# Shaping a nanobody against a Uma2 family endonuclease

The target is a Uma2 family endonuclease from Alphaproteobacteria, and the binder is a 115-residue nanobody.

Target sequence: MVEDGMFQDVWNRVELLDGRIVEMAPGSDQHGKTSAELIYLIAAGLRAAGLNAAFGVRTDGTVRIGEYSAPEPDVFVVRNFSGRTYAEASDVALLVEVSISTRADDLKIKMPMYARAGVPEAWLVEPEARLVRIFRDPRPDGSWGHESVVTEGVVAPLFSDRVRVDLAELF

Starting nanobody: QLQLVESGGGLVQAGGSMRLSCAASRNDGFFLMGWHRQAPGKQRELVAKIMLAYSDYADSVKGRFTISRDNTKNTVYLQMNSLKVEDTAVYYCAAFLNSSNKNYWGQGTQVTVSS

Computed backbone of the complex, before any changes:
């Protein structure tokens, strides 16, 4: 097998979203920094709360949603590790997307998909706007029964009010 | 370290069928996999790609070619029916592994369709 200049790279990181292959744009420094800070704050919160054996923070992993969706959220928290190379939607306690591109595509495709999959909570983190959109109460039709925006202070996931993300540390 | 091994190429008469196989040396997760081909004097083109149950095809092969995956063997197949002389090319198996952020290519296998 040869990886050389004769064969240019034809794919970048991809997700399967409702039967469509979607290439992920290369991350910016801001995207990478925000993702790393989220991972740190959530993991530190889990450990401080004594929850690090029951929950784990994942990055660069796949969440399987049926046969036609395999998103790769920027950061997510799972319960009960399975040893599989992917997480099932039912394992996910919190799912976080960091958006530094147009929000329309992410919101239109992924957020309803997560709701239909029964993901209990999702965050859309927007570093340029310095805010977090919180989605809860997923519905089978792809809507969320609760949506809020936090621009300052601390947010915590549904699964534990002791896992705290301070926006002043995040942004 | 991911290695892709193609097999199944060769000579076939127009109207015939042929099945290509591509085995991955390991499978640490879900791969986007597919087949590309390059005819003499032409640019390499995507033929088919597969991920989970999703598959897609170039217009020129729709209805004649079928891509499938055997999850237990880490192997992807390309069933080529109703072959035409225009399908003559070197066929390359390709995979993209998100965890390494890399594209991987096989060495290629020649398919020659004679009239």
């Amino acid at each position: 097998m040869v990886e050389d200049g004769m064969f240019q790279d034809v794919w970048n990181r991809v997700e399967l979203l409702d039967g469509r292959i979607v290439e992920m744009a290369p991350g910016s420094d801001q995207h990478g920094k925000t993702s790393a800070e989220l991972i740190y704050l959530i993991a530190a919160g889990l450990r401080a709360a004594g929850l690090n054996a029951a929950f784990g923070v994942r990055t660069d992993g796949t969440v399987r949603i049926g046969e036609y969706s395999a998103p790769e959220p920027d950061v997510f928290v799972v319960r009960n590790f399975s040893g599989r190379t992917y997480a099932e939607a039912s394992d996910v306690a919190l799912l976080v997307e960091v958006s530094i591109s147009t929000r329309a595509d992410d919101l239109k495709i992924k957020m309803p998909m997560y709701a239909r999959a029964g993901v209990p909570e999702a965050w859309l983190v927007e570093p340029e706007a310095r805010l977090v959109r919180i989605f809860r109460d997923p519905r089978p039709d792809g809507s969320w029964g609760h949506e809020s925006v936090v621009t300052e202070g601390v947010v915590a996931p549904l699964f534990s009010d002791r896992v705290r993300v301070d926006l002043a540390e995040l942004f | 370290q991911l290695q892709l091994v193609e097999s199944g190429g060769g000579l076939v008469q127009a109207g015939g069928s042929m099945r290509l196989s591509c085995a991955a040396s390991r499978n640490d997760g879900f791969f986007l996999m597919g087949w590309h081909r390059q005819a003499p004097g032409k640019q390499r083109e995507l033929v088919a790609k597969i991920m989970l149950a999703y598959s897609d095809y170039a217009d020129s092969v729709k209805g004649r070619f079928t891509i499938s995956r055997d999850n237990t063997k880490n192997t992807v197949y390309l069933q080529m029916n109703s072959l035409k002389v225009e399908d003559t090319a070197v066929y390359y198996c390709a995979a993209f592994l998100n965890s390494s952020n890399k594209n991987y290519w096989g060495q290629g296998t020649q398919v020659t369709v004679s009239s």

The site spans a target loop running from F7 to R13, strand residues V14, L16 and I21, and further loops carrying T62, R64, E67, Y68 and Y86. Numbering is sequential along each chain, with no antibody scheme applied. Every structure and outcome here is a computed prediction, unconfirmed by experiment.

Each variant is compared with the parent sequence, meaning the best design so far.

## CDR1 and its neighbors

Let's talk about L32W with K49G. The pair is predicted to hurt binding badly. In the parent, L32 in CDR1 rests against target W11 and V14, while K49 in CDR2 only grazes that tryptophan. The variant cannot be placed reliably on the target, and this result alone cannot divide the blame.

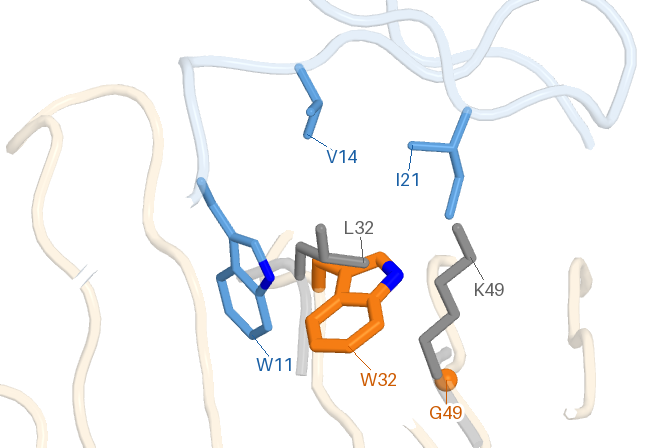
L32W and K49G near target W11, V14 and I21, with old side chains in gray, new ones in orange and target residues in blue. Only one of the repeated predictions is pictured each time, with dashes for its possible hydrogen bonds; a bond that most other predictions lack is treated as absent in the text.

Predicted binding after F30D deteriorates sharply. The binder's F30 lies against target T62 and Y86, and no dependable pose emerges with aspartate. A short, charged side chain is probably a poor substitute for a ring covering that surface.

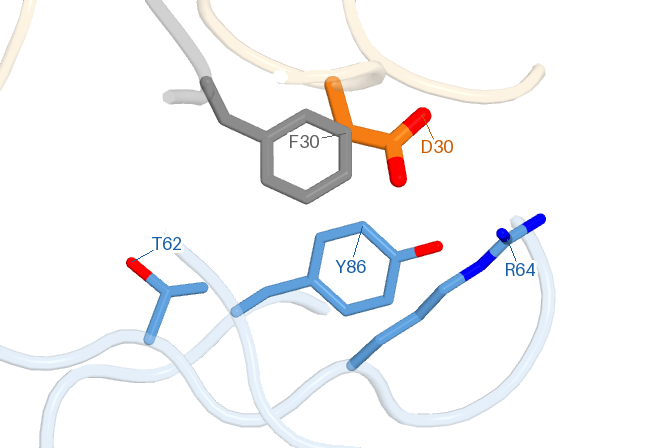
F30D beside target T62, R64 and Y86.

Following L32W alone, the complex shows impaired predicted binding. Its geometry is uncertain, but tryptophan may be too bulky for leucine's place against target W11 and V14. The loss is smaller than with the double mutation, suggesting that K49G adds harm there.

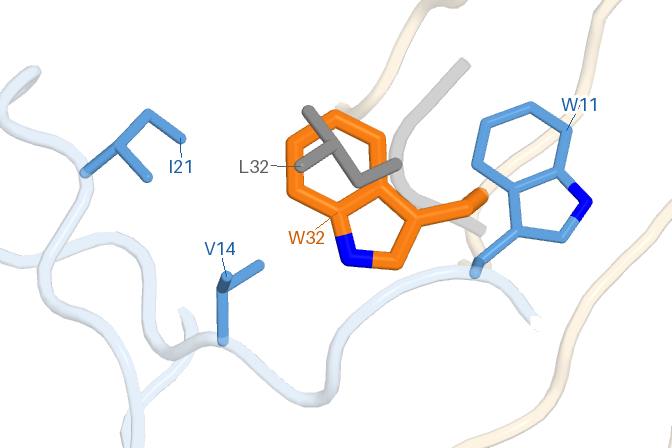
L32W beside target W11, V14 and I21.

## CDR2 and the hydrophobic strands

For M51N with N103D, predicted binding points steeply downward. The binder's M51 covers target L16 and I21, while N103 in CDR3 touches target D9 and W11 and hydrogen-bonds to the W11 backbone. The variant finds no convincing pose. Putting a polar amide on a greasy patch could be costly, as could bringing a negative charge near D9.

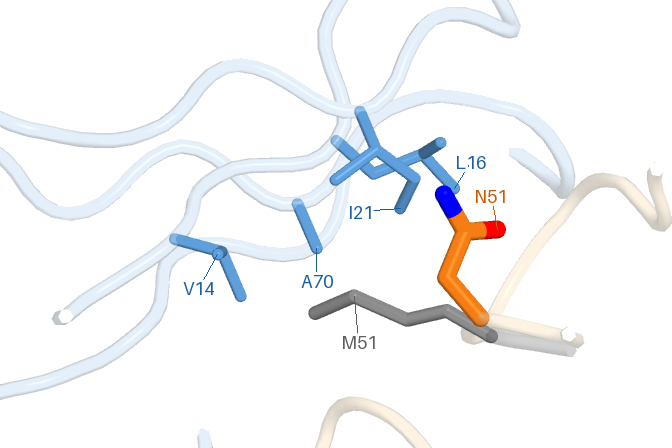
M51N near target V14, L16, I21 and A70, with the variant laid onto the parent's pose.

Consider A53V, which is expected to hurt binding severely. The binder's A53 sits against target E67 and Y68, forming a backbone-to-backbone hydrogen bond with E67. Valine leaves the complex poorly defined, perhaps because chains this close have no room for a branched side chain.

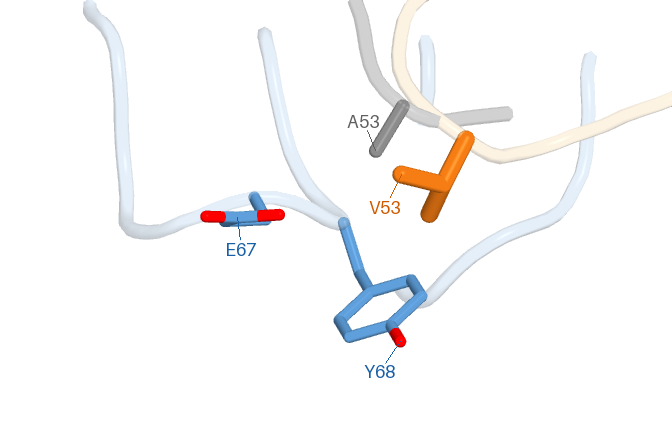
A53V beside target E67 and Y68.

Modelled binding after Y54V improves. Valine keeps the tyrosine's contacts with target L16, G19 and I21 and adds Y68. Elsewhere, binder K49 now meets target I21, and binder N98 gains a backbone hydrogen bond to target R13. A compact hydrophobic residue may let the nanobody settle more snugly. This variant becomes the parent sequence.

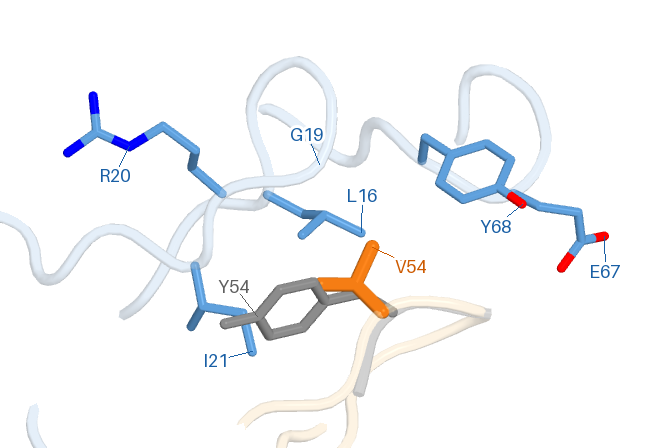
Y54V among target L16, G19, I21 and Y68.

## Around the target's R64 and Y86 loops

Following L52K, the complex shows weaker predicted binding. The binder's L52 touches target L16, R64 and E67. Lysine keeps L16 and E67 but loses R64, possibly through repulsion between positive charges. New contacts from binder M51 to target E15 and from binder N103 to the target's V10 backbone do not make up the difference.

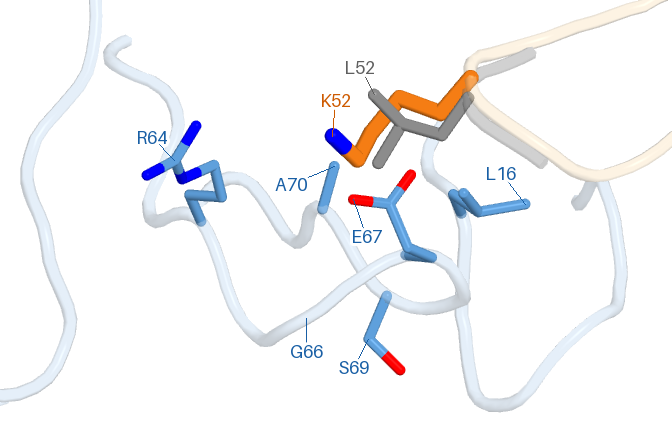
L52K near target L16, R64 and E67.

For F30W, the predicted trend in binding is essentially flat. In this parent, F30 touches target T62, R64, A70 and Y86. Tryptophan retains T62 and Y86, exchanging the others for packing and a hydrogen bond with target T85. The trade appears even, and the parent sequence keeps phenylalanine.

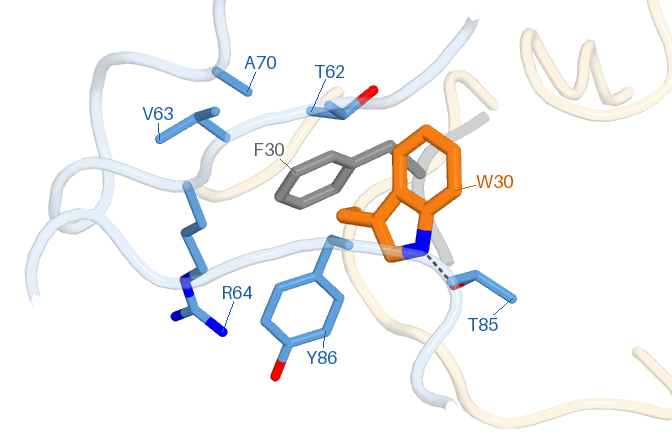
F30W near target T62, R64, T85 and Y86.

Let's turn to V54F with N101D. Together they are predicted to hurt binding greatly, and no trustworthy pose results. The parent's V54 fits among target L16, G19, I21 and Y68, whereas its N101 only brushes target R13. A cost for restoring a ring at 54 would agree with valine's advantage over tyrosine, but the aspartate may also contribute.

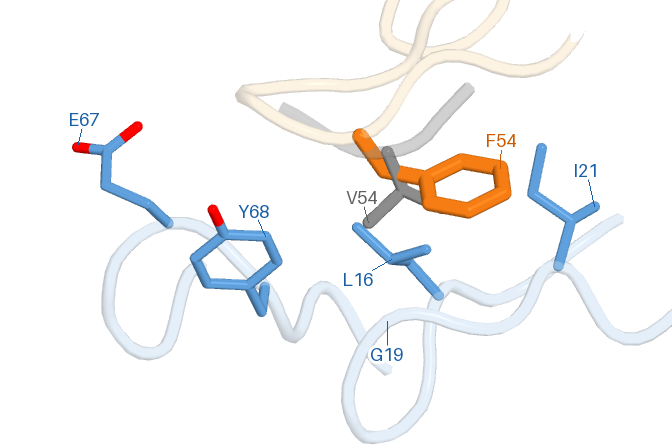
V54F among target L16, G19, I21 and Y68.

Computed binding after F31L with F96Y improves. The binder's F31 has no consistent partner, but leucine there reaches target T62 and Y86. CDR1 seems to rearrange: its F30 lets go of target T62, R64 and Y86, while its G29 backbone gains a hydrogen bond to Y86.

In CDR3, F96 lies against target W11, N12 and R13. Tyrosine instead contacts W11 and V14 and hydrogen-bonds to the R13 backbone, combining aromatic packing with a polar link. Binder N101 also gains a hydrogen bond to target N12, and binder M51 reaches target E15. Neither mutation can take sole credit, and both join Y54V in the parent sequence.

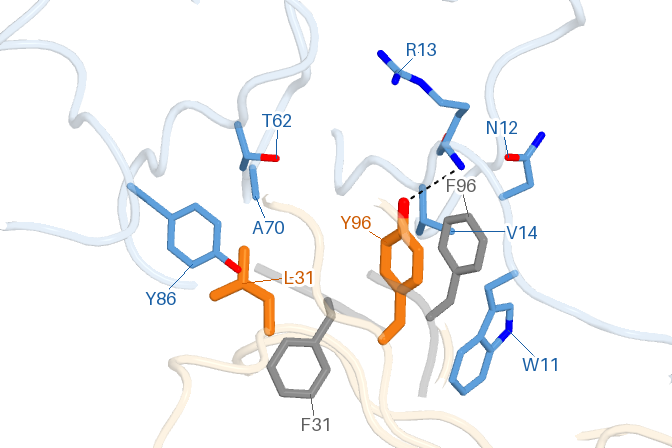
F96Y and F31L with target W11, R13, V14, T62 and Y86.

Following L52F with S100L, the complex shows impaired predicted binding. Phenylalanine keeps leucine's contacts with target L16 and R64, but leaves E67 for A70 and Y86. Binder position 100 has no stable contact either way. Leucine may simply fit position 52 better, although an exposed hydrophobic residue at 100 could carry its own cost.

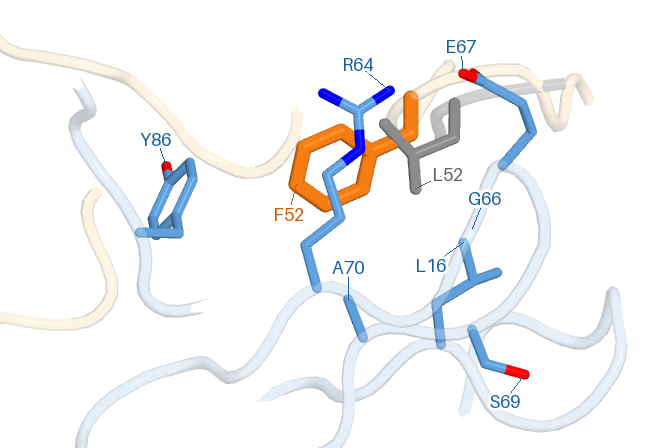
L52F near target L16, R64, E67, A70 and Y86.

With L31F and V54P, predicted binding heads far downward, and the nanobody's placement becomes uncertain. L31F removes the leucine that meets target T62 and Y86. V54P replaces the valine on the target's L16 and I21 patch, and proline's constrained backbone could disturb the neighboring hydrogen bond from binder A53 to target E67. Either or both could be responsible.

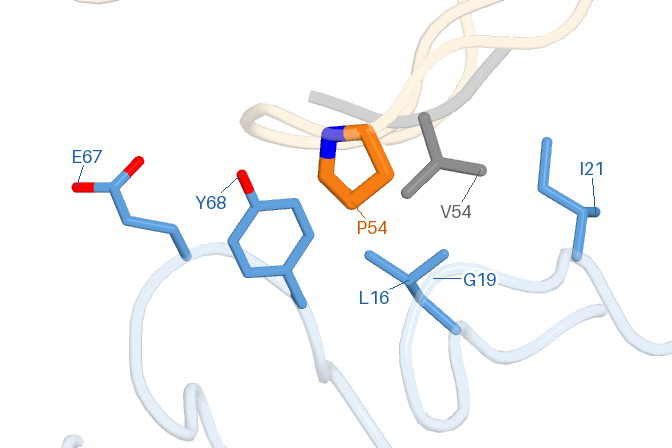
V54P near target L16, I21, E67 and Y68.

## Around the target's W11

Take A94E with N101Y, a pair expected to hurt binding. Glutamate still touches target W11, as alanine does, but brings a charge against a largely nonpolar ring. Tyrosine gives up N101's hydrogen bonds to target N12 and the R13 backbone. It instead leans on target R13 and E72 and bonds to the D60 backbone, while binder Y96 picks up target N12. The new charge or the lost bonds plausibly outweigh these gains.

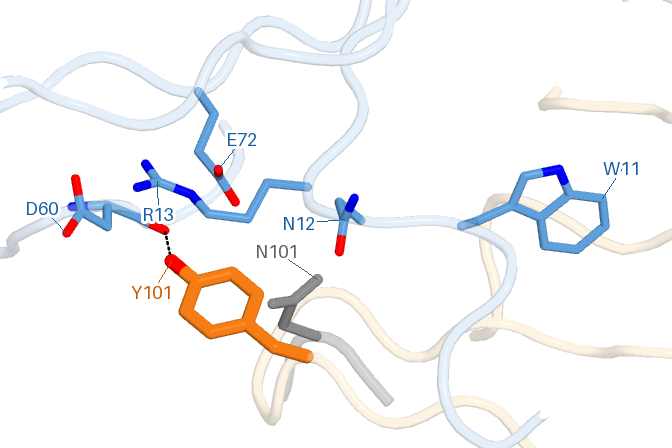
N101Y near target N12, R13, D60 and E72.

Predicted binding after A95I with N101W deteriorates steeply. The binder's A95 scarcely reaches target W11, and isoleucine makes no lasting contact. Tryptophan lies against target R13 without either of N101's hydrogen bonds. Binder N103 also loses its contact with target V10 and its bond to the W11 backbone, though binder N98 gains target E72. Added bulk at either position may displace CDR3's polar contacts.

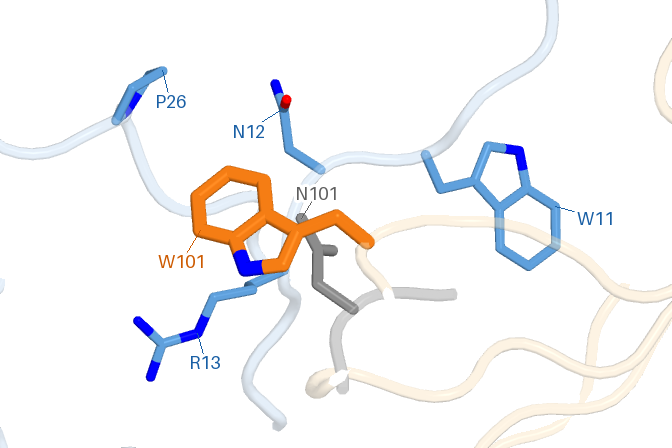
N101W near target W11, N12 and R13, with the parent binder laid onto the new pose.

Following L32V, the complex shows greatly impaired predicted binding. The shorter valine still touches target W11 but no longer reaches V14, and binder N101 loses its hydrogen bond to target N12. Since tryptophan also fares worse here, leucine seems well sized to bridge W11 and V14.

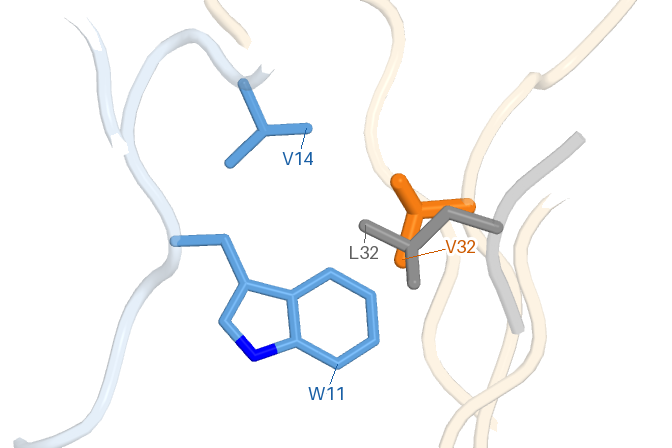
L32V beside target W11 and V14.

## The whole interface

The best design carries F31L, Y54V and F96Y. It is predicted to bind far better than the starting nanobody, with a confidently modelled interface.

Final sequence: QLQLVESGGGLVQAGGSMRLSCAASRNDGFLLMGWHRQAPGKQRELVAKIMLAVSDYADSVKGRFTISRDNTKNTVYLQMNSLKVEDTAVYYCAAYLNSSNKNYWGQGTQVTVSS

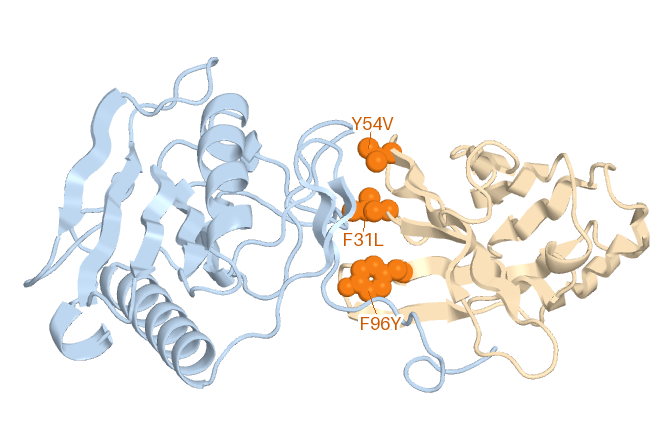
The final complex, with the target in pale blue, the binder in pale orange and the side chains changed by F31L, Y54V and F96Y as orange spheres.

The predictions favor a binder that surrounds target W11, using leucine at 32 alongside a small A94 and aromatic Y96. Binder asparagines 98, 101 and 103 supply hydrogen bonds along the target's W11 to V14 backbone, while framework residues R44 and W105 cover target F7.

In CDR2, they favor nonaromatic hydrophobic residues over target L16 and I21: methionine at 51, leucine at 52 and compact valine at 54, with alanine at 53 where the backbones meet. Target T62 and Y86 appear to want a hydrophobic partner from CDR1, supplied in the best design by L31.

The changes to avoid, on these predictions, are resizing binder L32, branching at 53, lysine at 52 and aspartate at 30 while that position covers Y86. Polarity at 51, proline at 54, acids at 94 or 103 and large rings at 101 also look unfavorable, though each is seen only alongside another mutation.